The starting design was an 89-residue minibinder that laid a four-stranded sheet across the helices and an adjoining loop of its target, a bacteriocin immunity protein from Lactobacillales.

Target: MYFLKDTKKKEAIREISLLVNYLESRDDKSSGLLDIIDVLKQVYKNLEDAKNPEALLNKLINYIRSVAMQYKIHFPSKEEKLIIDLEVLGQRAGLNGRYMADFSDKSQFYSLLENIPRHN

Starting design: QLFGVRYEILVYEDEDAIRVYLLTDRLLTLEQQIEIILEYLRETGQYEIAREIEEIYNDGYEPYQYFKTYPAKNGFLNYHYFKKPRRRQ

Here is the predicted structure of the unmutated complex.
Amino acid sequence: MYFLKDTKKKEAIREISLLVNYLESRDDKSSGLLDIIDVLKQVYKNLEDAKNPEALLNKLINYIRSVAMQYKIHFPSKEEKLIIDLEVLGQRAGLNGRYMADFSDKSQFYSLLENIPRHN
Amino acid sequence: QLFGVRYEILVYEDEDAIRVYLLTDRLLTLEQQIEIILEYLRETGQYEIAREIEEIYNDGYEPYQYFKTYPAKNGFLNYHYFKKPRRRQ
């Protein structure tokens, strides 16, 4: 059963695209920021057909906040607004105990058959 | 160590907002989180930021829009976005 309305899903896809554009335009990108960009692009790709788009968005935002704290990444107000909007759209998504083990793990956004980009 | 809580904290400020990442070893109420944040800022000499957060919080902080607790590997990541009021002349 799909809980996120099409208009809100389209809004999320647009906001992810805007956030990717802002982050990619930065001159200096840590490996953490590059990982965030990769995950945003993966979610952008998969959100339209996601079985539970609210859960996917909730996982996305948890990942962003976790990596941002780990790498001390600051988001200016224009980027922060997009992140908060996406968080609100992903509200009420349920998480199981497996996702609580390591929310900074990039691989949770990729299938077993996909190549996961690495930034060292 | 307020409330017996082990924590790590990261604070960012710009003209629009104060952002706080508070990693705690246990789940806290919003009020407990605010008390820890304010005590940290005061103990580290960041009195103006603490005053601003206290004013924003007392004016009716909207938890659903500007506050979220995320599960983390060894605790909870408590994110706060304290939006500064617009200044009028």

Binder residues Y21, Y70, L77 and Y79 gathered around target R65, while binder Y12 and R19 hydrogen-bonded to the backbone of the target loop running from K72 to P76. Binder Y81 rested on target E80 and I84, and binder K68 paired with target E87. All structures and binding effects here are computed predictions, and experiments might show something different.

## Round 1: E13D and R19Q

Binder E13 had no lasting target contact. R19, on strand 2, lay against target H74, hydrogen-bonded to S77 and the F75 backbone, and formed a salt bridge with E80. Predicted binding improved, and both replacements were carried forward.

Q19 kept the backbone bond and rested on target E80. Binder D14 gained a hydrogen bond to target H74, as did binder Y21 and Y70 to target R65, although binder D16 and L23 lost contacts. The smaller glutamine may have let the sheet settle differently, but its effect was not separated from that of E13D.

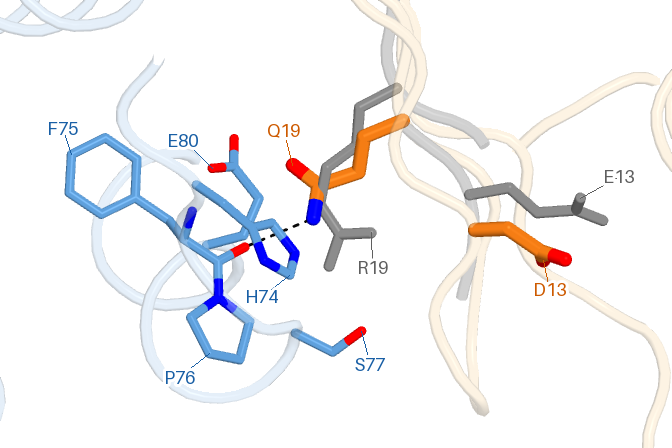
R19Q and E13D near target H74, F75, S77 and E80, with old side chains gray, new ones orange and target residues blue. Dashes in these pictures mark polar contacts in a single prediction; only those that persist from model to model count as bonds in the text.

## Round 2: Y21L, L23N and Y66F

Binder Y21 hydrogen-bonded to target R65 and covered A68 and M69, while binder L23 only grazed M69. Binder Y66 lay on target I84 and hydrogen-bonded to E87. The variant ranked far lower than the best design so far.

No reliable bound arrangement emerged. Losing both tyrosine hydroxyls, along with the broad ring at position 21, probably removed polar anchors and packing together.

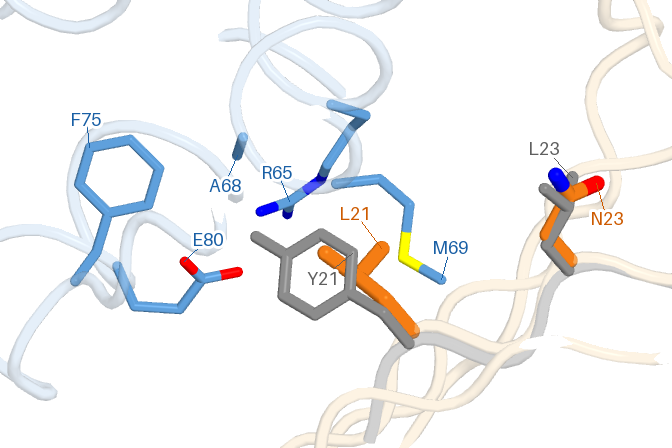
Y21L and L23N beside target R65, A68 and M69.

## Round 3: D14A, L23E and Y66R

The binder's loop residue D14 hydrogen-bonded to target H74, its L23 brushed target M69, and its Y66 engaged target I84 and E87. Replacing them brought a large predicted loss.

The binder could not be placed with confidence. Alanine cannot form the side-chain bond of aspartate, and new charges may have been poorly suited to the nonpolar target residues M69 and I84.

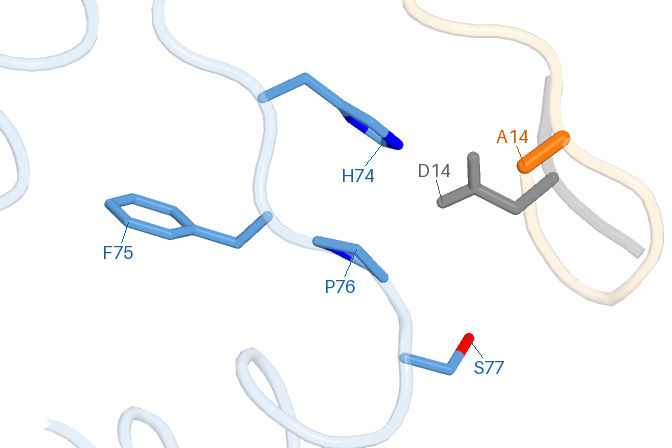
D14A beside target H74, F75, P76 and S77.

## Round 4: L10R and Y21L

On strand 1, binder L10 rested against target M69 and K72, and on the next strand Y21 covered target R65, A68 and M69. This pair was expected to reduce affinity sharply.

The complex was too uncertain for new contacts to be read. Both replacements plausibly disturbed the hydrophobic cover over target M69, one by adding charge and the other by removing a ring.

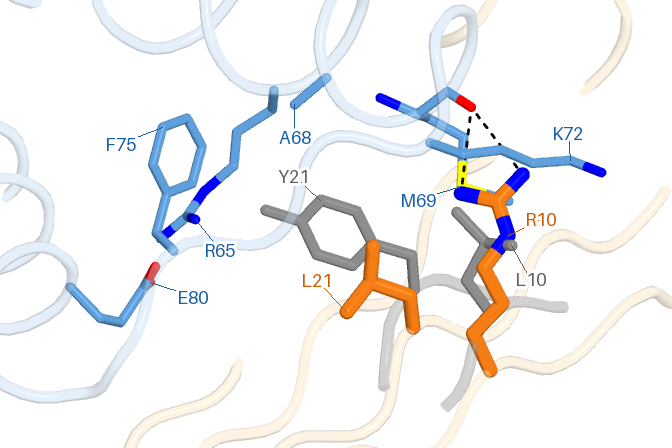
L10R and Y21L with target R65, A68, M69 and K72.

## Round 5: Y12L, D16Q and Y66R

Binder Y12 hydrogen-bonded to the backbone of target K72 and leaned on H74. Binder D16 touched target S77, and binder Y66 spanned target I84 and E87. The combination was predicted to be severely damaging.

No dependable placement was found. Leucine has no side-chain group to bond with the loop backbone, and arginine may have substituted poorly for the ring on target I84, though the loss could not be traced to any one replacement.

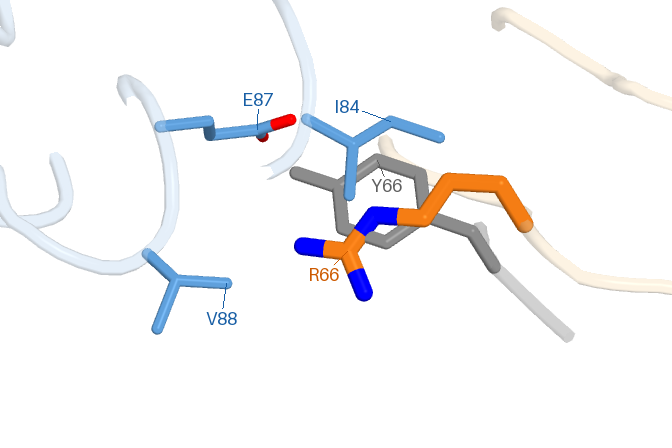
Y66R beside target I84, E87 and V88.

## Round 6: L10Y and K68G

Binder L10 sat against target M69 and K72, while K68, on strand 3, made a salt bridge with target E87. Predicted binding was greatly reduced, leaving the round 1 design as the best so far.

The binding geometry was unresolved. Glycine removes the charge pairing and tends to destabilize strands, and tyrosine may have been too bulky for position 10.

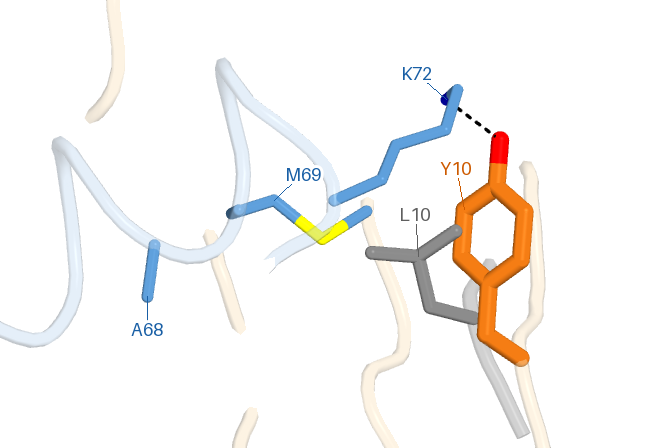
L10Y near target A68, M69 and K72.

## Round 7: L27P and Y79F

L27 lay in a binder loop without steady target contact. Y79, on strand 4, pressed against target R65 and E80 and hydrogen-bonded to the latter. The result was a predicted gain, and this became the best design so far.

F79 kept the packing without the hydroxyl, and binder Y70 gained a hydrogen bond to target E87. The ring therefore seemed to be the useful part of residue 79. P27 stayed off the interface but may have contributed by stiffening its loop.

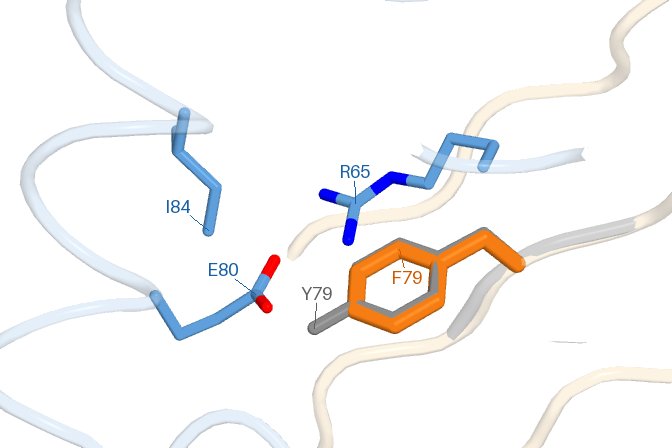
Y79F among target R65, E80 and I84.

## Round 8: Y70F, A72F and F79L

Binder Y70 lay on target I61 and N62 and hydrogen-bonded to R65 and E87. Binder A72 just reached target F103, and binder F79 met target R65 and E80. The variant ranked lower and was not kept.

F70 lost its hydrogen bonds and its contact with target I61, picking up F103, while L79 no longer reached target E80. New contacts, including binder F72 on target S66 and a salt bridge from binder D16 to target K81, apparently did not compensate.

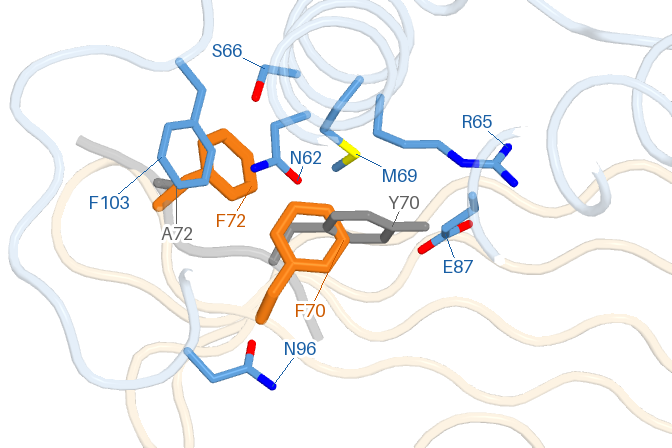
Y70F and A72F with target N62, R65, S66, E87 and F103.

## Round 9: L10R, D13E and Q32E

Of these binder residues, only L10 had steady partners, target M69 and K72. A large loss of affinity was predicted.

R10 retained that packing and bonded to the target M69 backbone. However, binder Y12 lost its bond to the target K72 backbone, and binder D14 moved from target H74 to S77. Arginine may have disrupted the neighboring grip on the loop, although D13E, lying between those two binder residues, could also have done so.

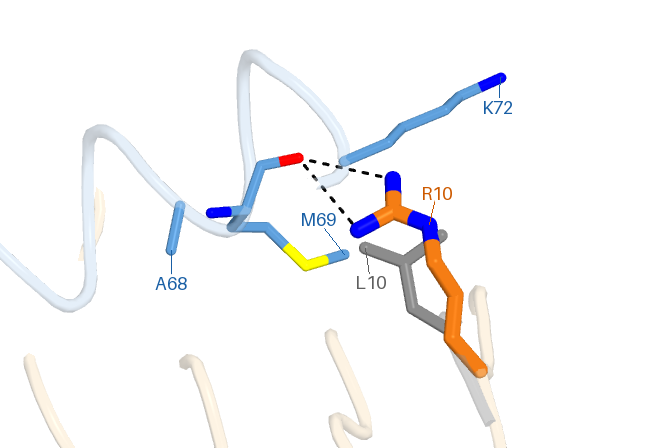
L10R near target A68, M69 and K72.

## Round 10: Y12D and D14N

Binder Y12 bonded to the target K72 backbone and binder D14 to target H74, with both resting against that histidine. The replacements ranked far below the best design so far.

No trustworthy complex was obtained. Aspartate at position 12 was probably too short to reach the backbone, and it cannot normally donate a hydrogen bond. Asparagine may also have weakened the pairing with target H74.

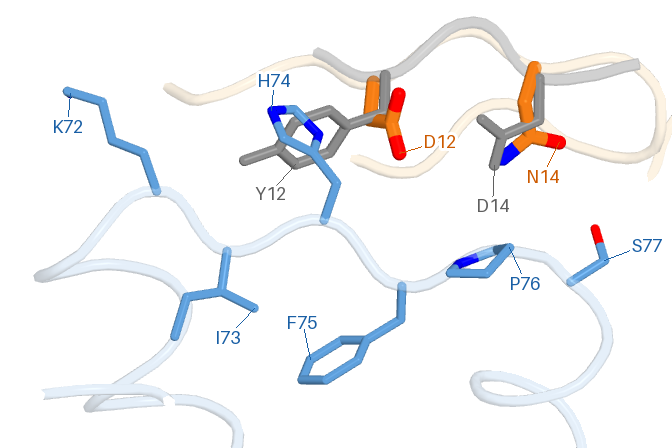
Y12D and D14N along target residues K72 to S77.

## Round 11: Y64D and K84R

Y64 and K84 both occupied binder loops and made no sustained contact with the target. Predicted binding was essentially unchanged, so the round 7 design stayed in place.

Neither new residue engaged the target, which likely explains the tolerance. Elsewhere, binder D16 traded packing for a hydrogen bond at target S77, and binder D14 lost its packing against target H74.

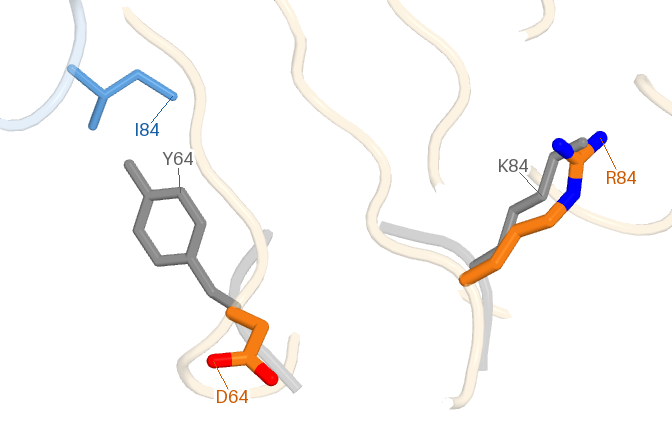
Y64D and K84R, shown with target I84.

## Round 12: Y12W, D14T and P71A

Binder Y12 and D14 held the target loop at K72 and H74, while binder P71 rested on target Y99 and F103. These replacements were expected to reduce affinity and were dropped.

W12 still lay against the loop but made no backbone bond, and T14 scarcely reached target H74. A71 contacted target M100 and F103, while binder Y70 and Y81 lost hydrogen bonds to target R65 and S77, respectively. The contacts gained elsewhere seemingly could not offset the lost polar anchors.

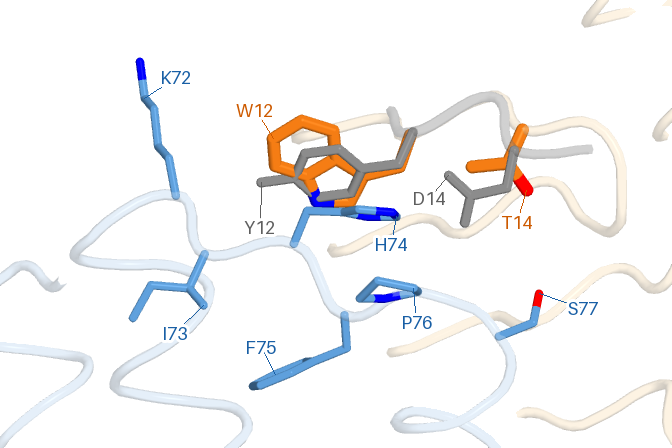
Y12W and D14T along target residues K72 to S77.

## Round 13: Q19W and F79Y

Binder Q19 hydrogen-bonded to the backbone of target F75, and binder F79 sat against target R65 and E80. Predicted binding fell steeply.

W19 lay on target H74 and P76 without the backbone bond, and binder D14 lost its hold on H74. Y79 regained its bond to target E80. Because earlier designs had accommodated that tyrosine, crowding of the loop by tryptophan was the likelier main cause.

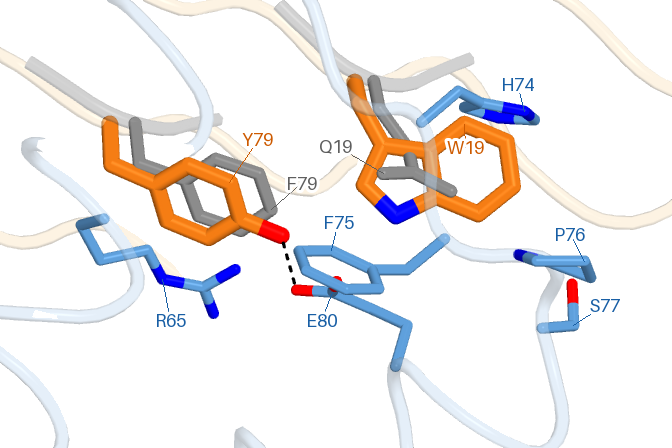
Q19W and F79Y with target R65, H74, F75, P76 and E80.

## Round 14: E8M and Y12Q

Binder E8 only skimmed target M69, whereas binder Y12 bonded to the target K72 backbone and leaned on H74. The pair was predicted to be tolerated, ranking about level with the round 7 design without displacing it.

M8 remained marginal. Q12 kept contact with target H74 and bonded to the backbone of I73 instead. This suggested that reaching the loop backbone with a hydrogen bond mattered more at position 12 than having an aromatic ring.

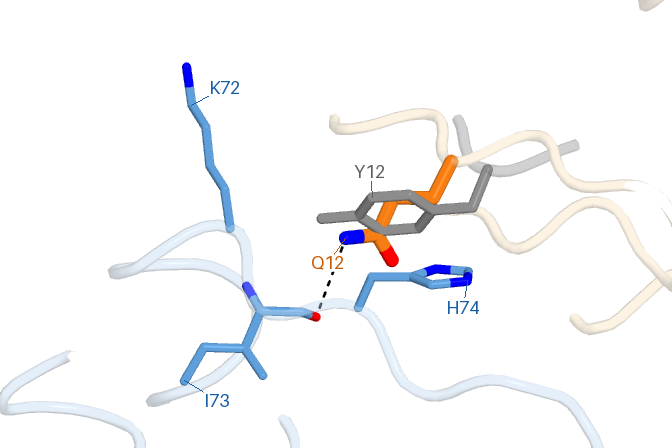
Y12Q beside target K72, I73 and H74.

## Round 15: E52D, P63I and H80F

Binder E52 sat in helix 2, P63 in a loop and H80 on strand 4, none in steady contact with the target. Together the replacements were predicted to be advantageous, and all were carried forward.

The new residues also stayed off the interface. Binder Q19 gained packing on target E80, and binder D14 and D16 changed contacts as in round 11, where predicted binding had not moved. The contacts thus did not clearly explain the gain, though an effect on the binder's own fold was possible.

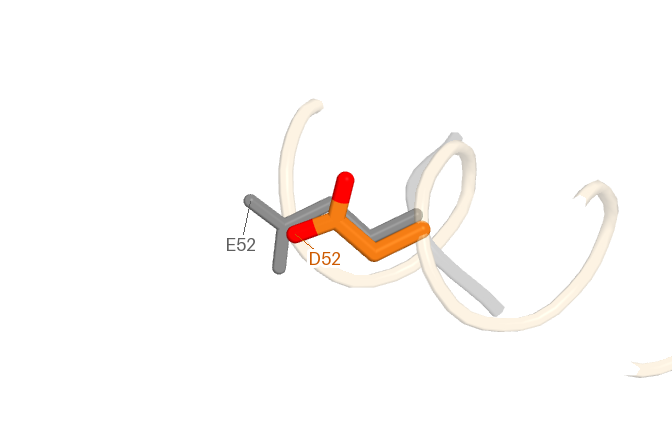
E52D, with no target residue near enough to be drawn.

## Round 16: D14E and P27L

Binder D14 hydrogen-bonded to target H74, and binder P27 had no regular target partner. This variant ranked far lower than the round 15 design.

E14 kept the bond and added contacts with target H74, P76 and S77, so the contacts did not account for the loss. The longer side chain may have strained its loop, or removing proline may have loosened the binder.

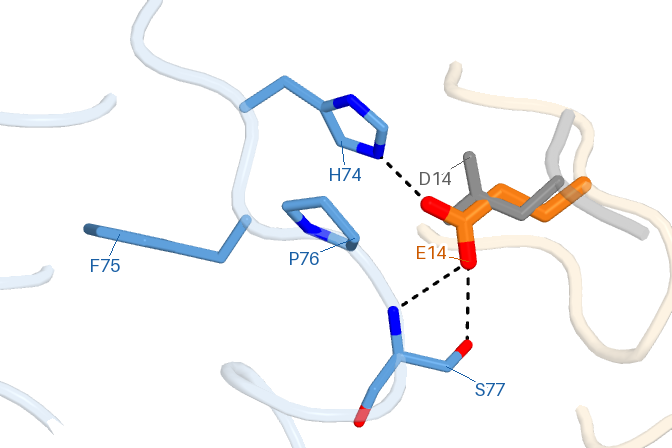
D14E beside target H74, F75, P76 and S77.

## Round 17: K68R and L77P

Binder K68 lay against target E87, and L77, on strand 4, covered target R65 and M69. Predicted binding was reduced, and neither replacement was kept.

The binder shifted on the target. R68 bonded to target N62, and both new residues touched target F103. Binder Y66 lost target I84 and E87, and binder Y70 left target I61. Proline, which lacks a backbone NH, may have distorted the strand, although arginine's new partners could also have favored the shift.

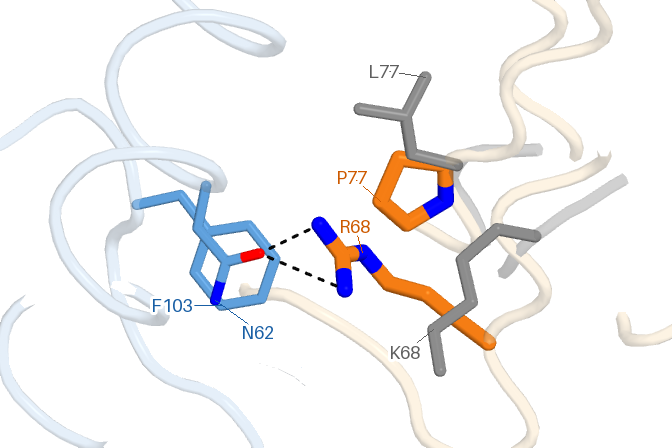
K68R and L77P near target N62 and F103, with the old binder superimposed on the new pose.

## The final design and what the target favors

The round 15 design was the best overall, carrying E13D, R19Q, L27P, E52D, P63I, Y79F and H80F. It ranked far higher than the start, and its interface was predicted with confidence.

Final design: QLFGVRYEILVYDDEDAIQVYLLTDRPLTLEQQIEIILEYLRETGQYEIARDIEEIYNDGYEIYQYFKTYPAKNGFLNFFYFKKPRRRQ

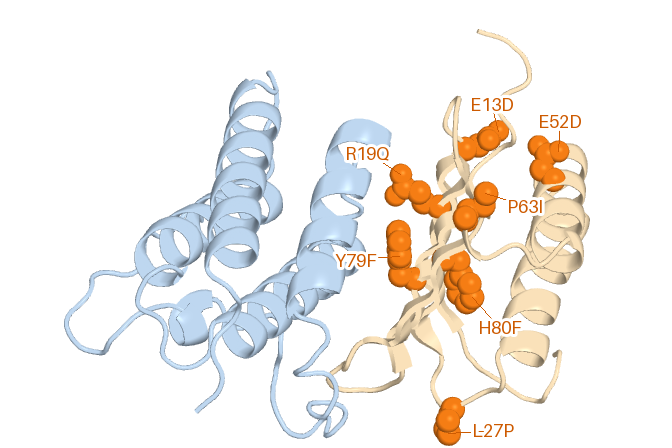
The whole final complex, with the target pale blue, the binder pale orange and side chains that differ from the start as orange spheres.

Over the target's helices, the predictions favored a largely aromatic binder face. Tyrosines at binder positions 21, 66 and 70 combined packing with hydrogen bonds to target R65 or E87, and binder Y81 covered target E80 and I84. Phenylalanine sufficed at binder position 79. Leucines at binder positions 10 and 77 covered target M69, and binder K68 lay against target E87.

Along the target loop, the predictions favored well-placed hydrogen bonds: tyrosine or glutamine at binder position 12 and glutamine at 19 for the backbone, and aspartates at 14 and 16 for target H74 and S77.

Since replacements always came in groups, individual preferences remain inferences. The predictions argued against tryptophan beside the loop, charge or extra bulk at binder position 10, loss of the tyrosines facing the helices, and glycine or proline in the contacting strands.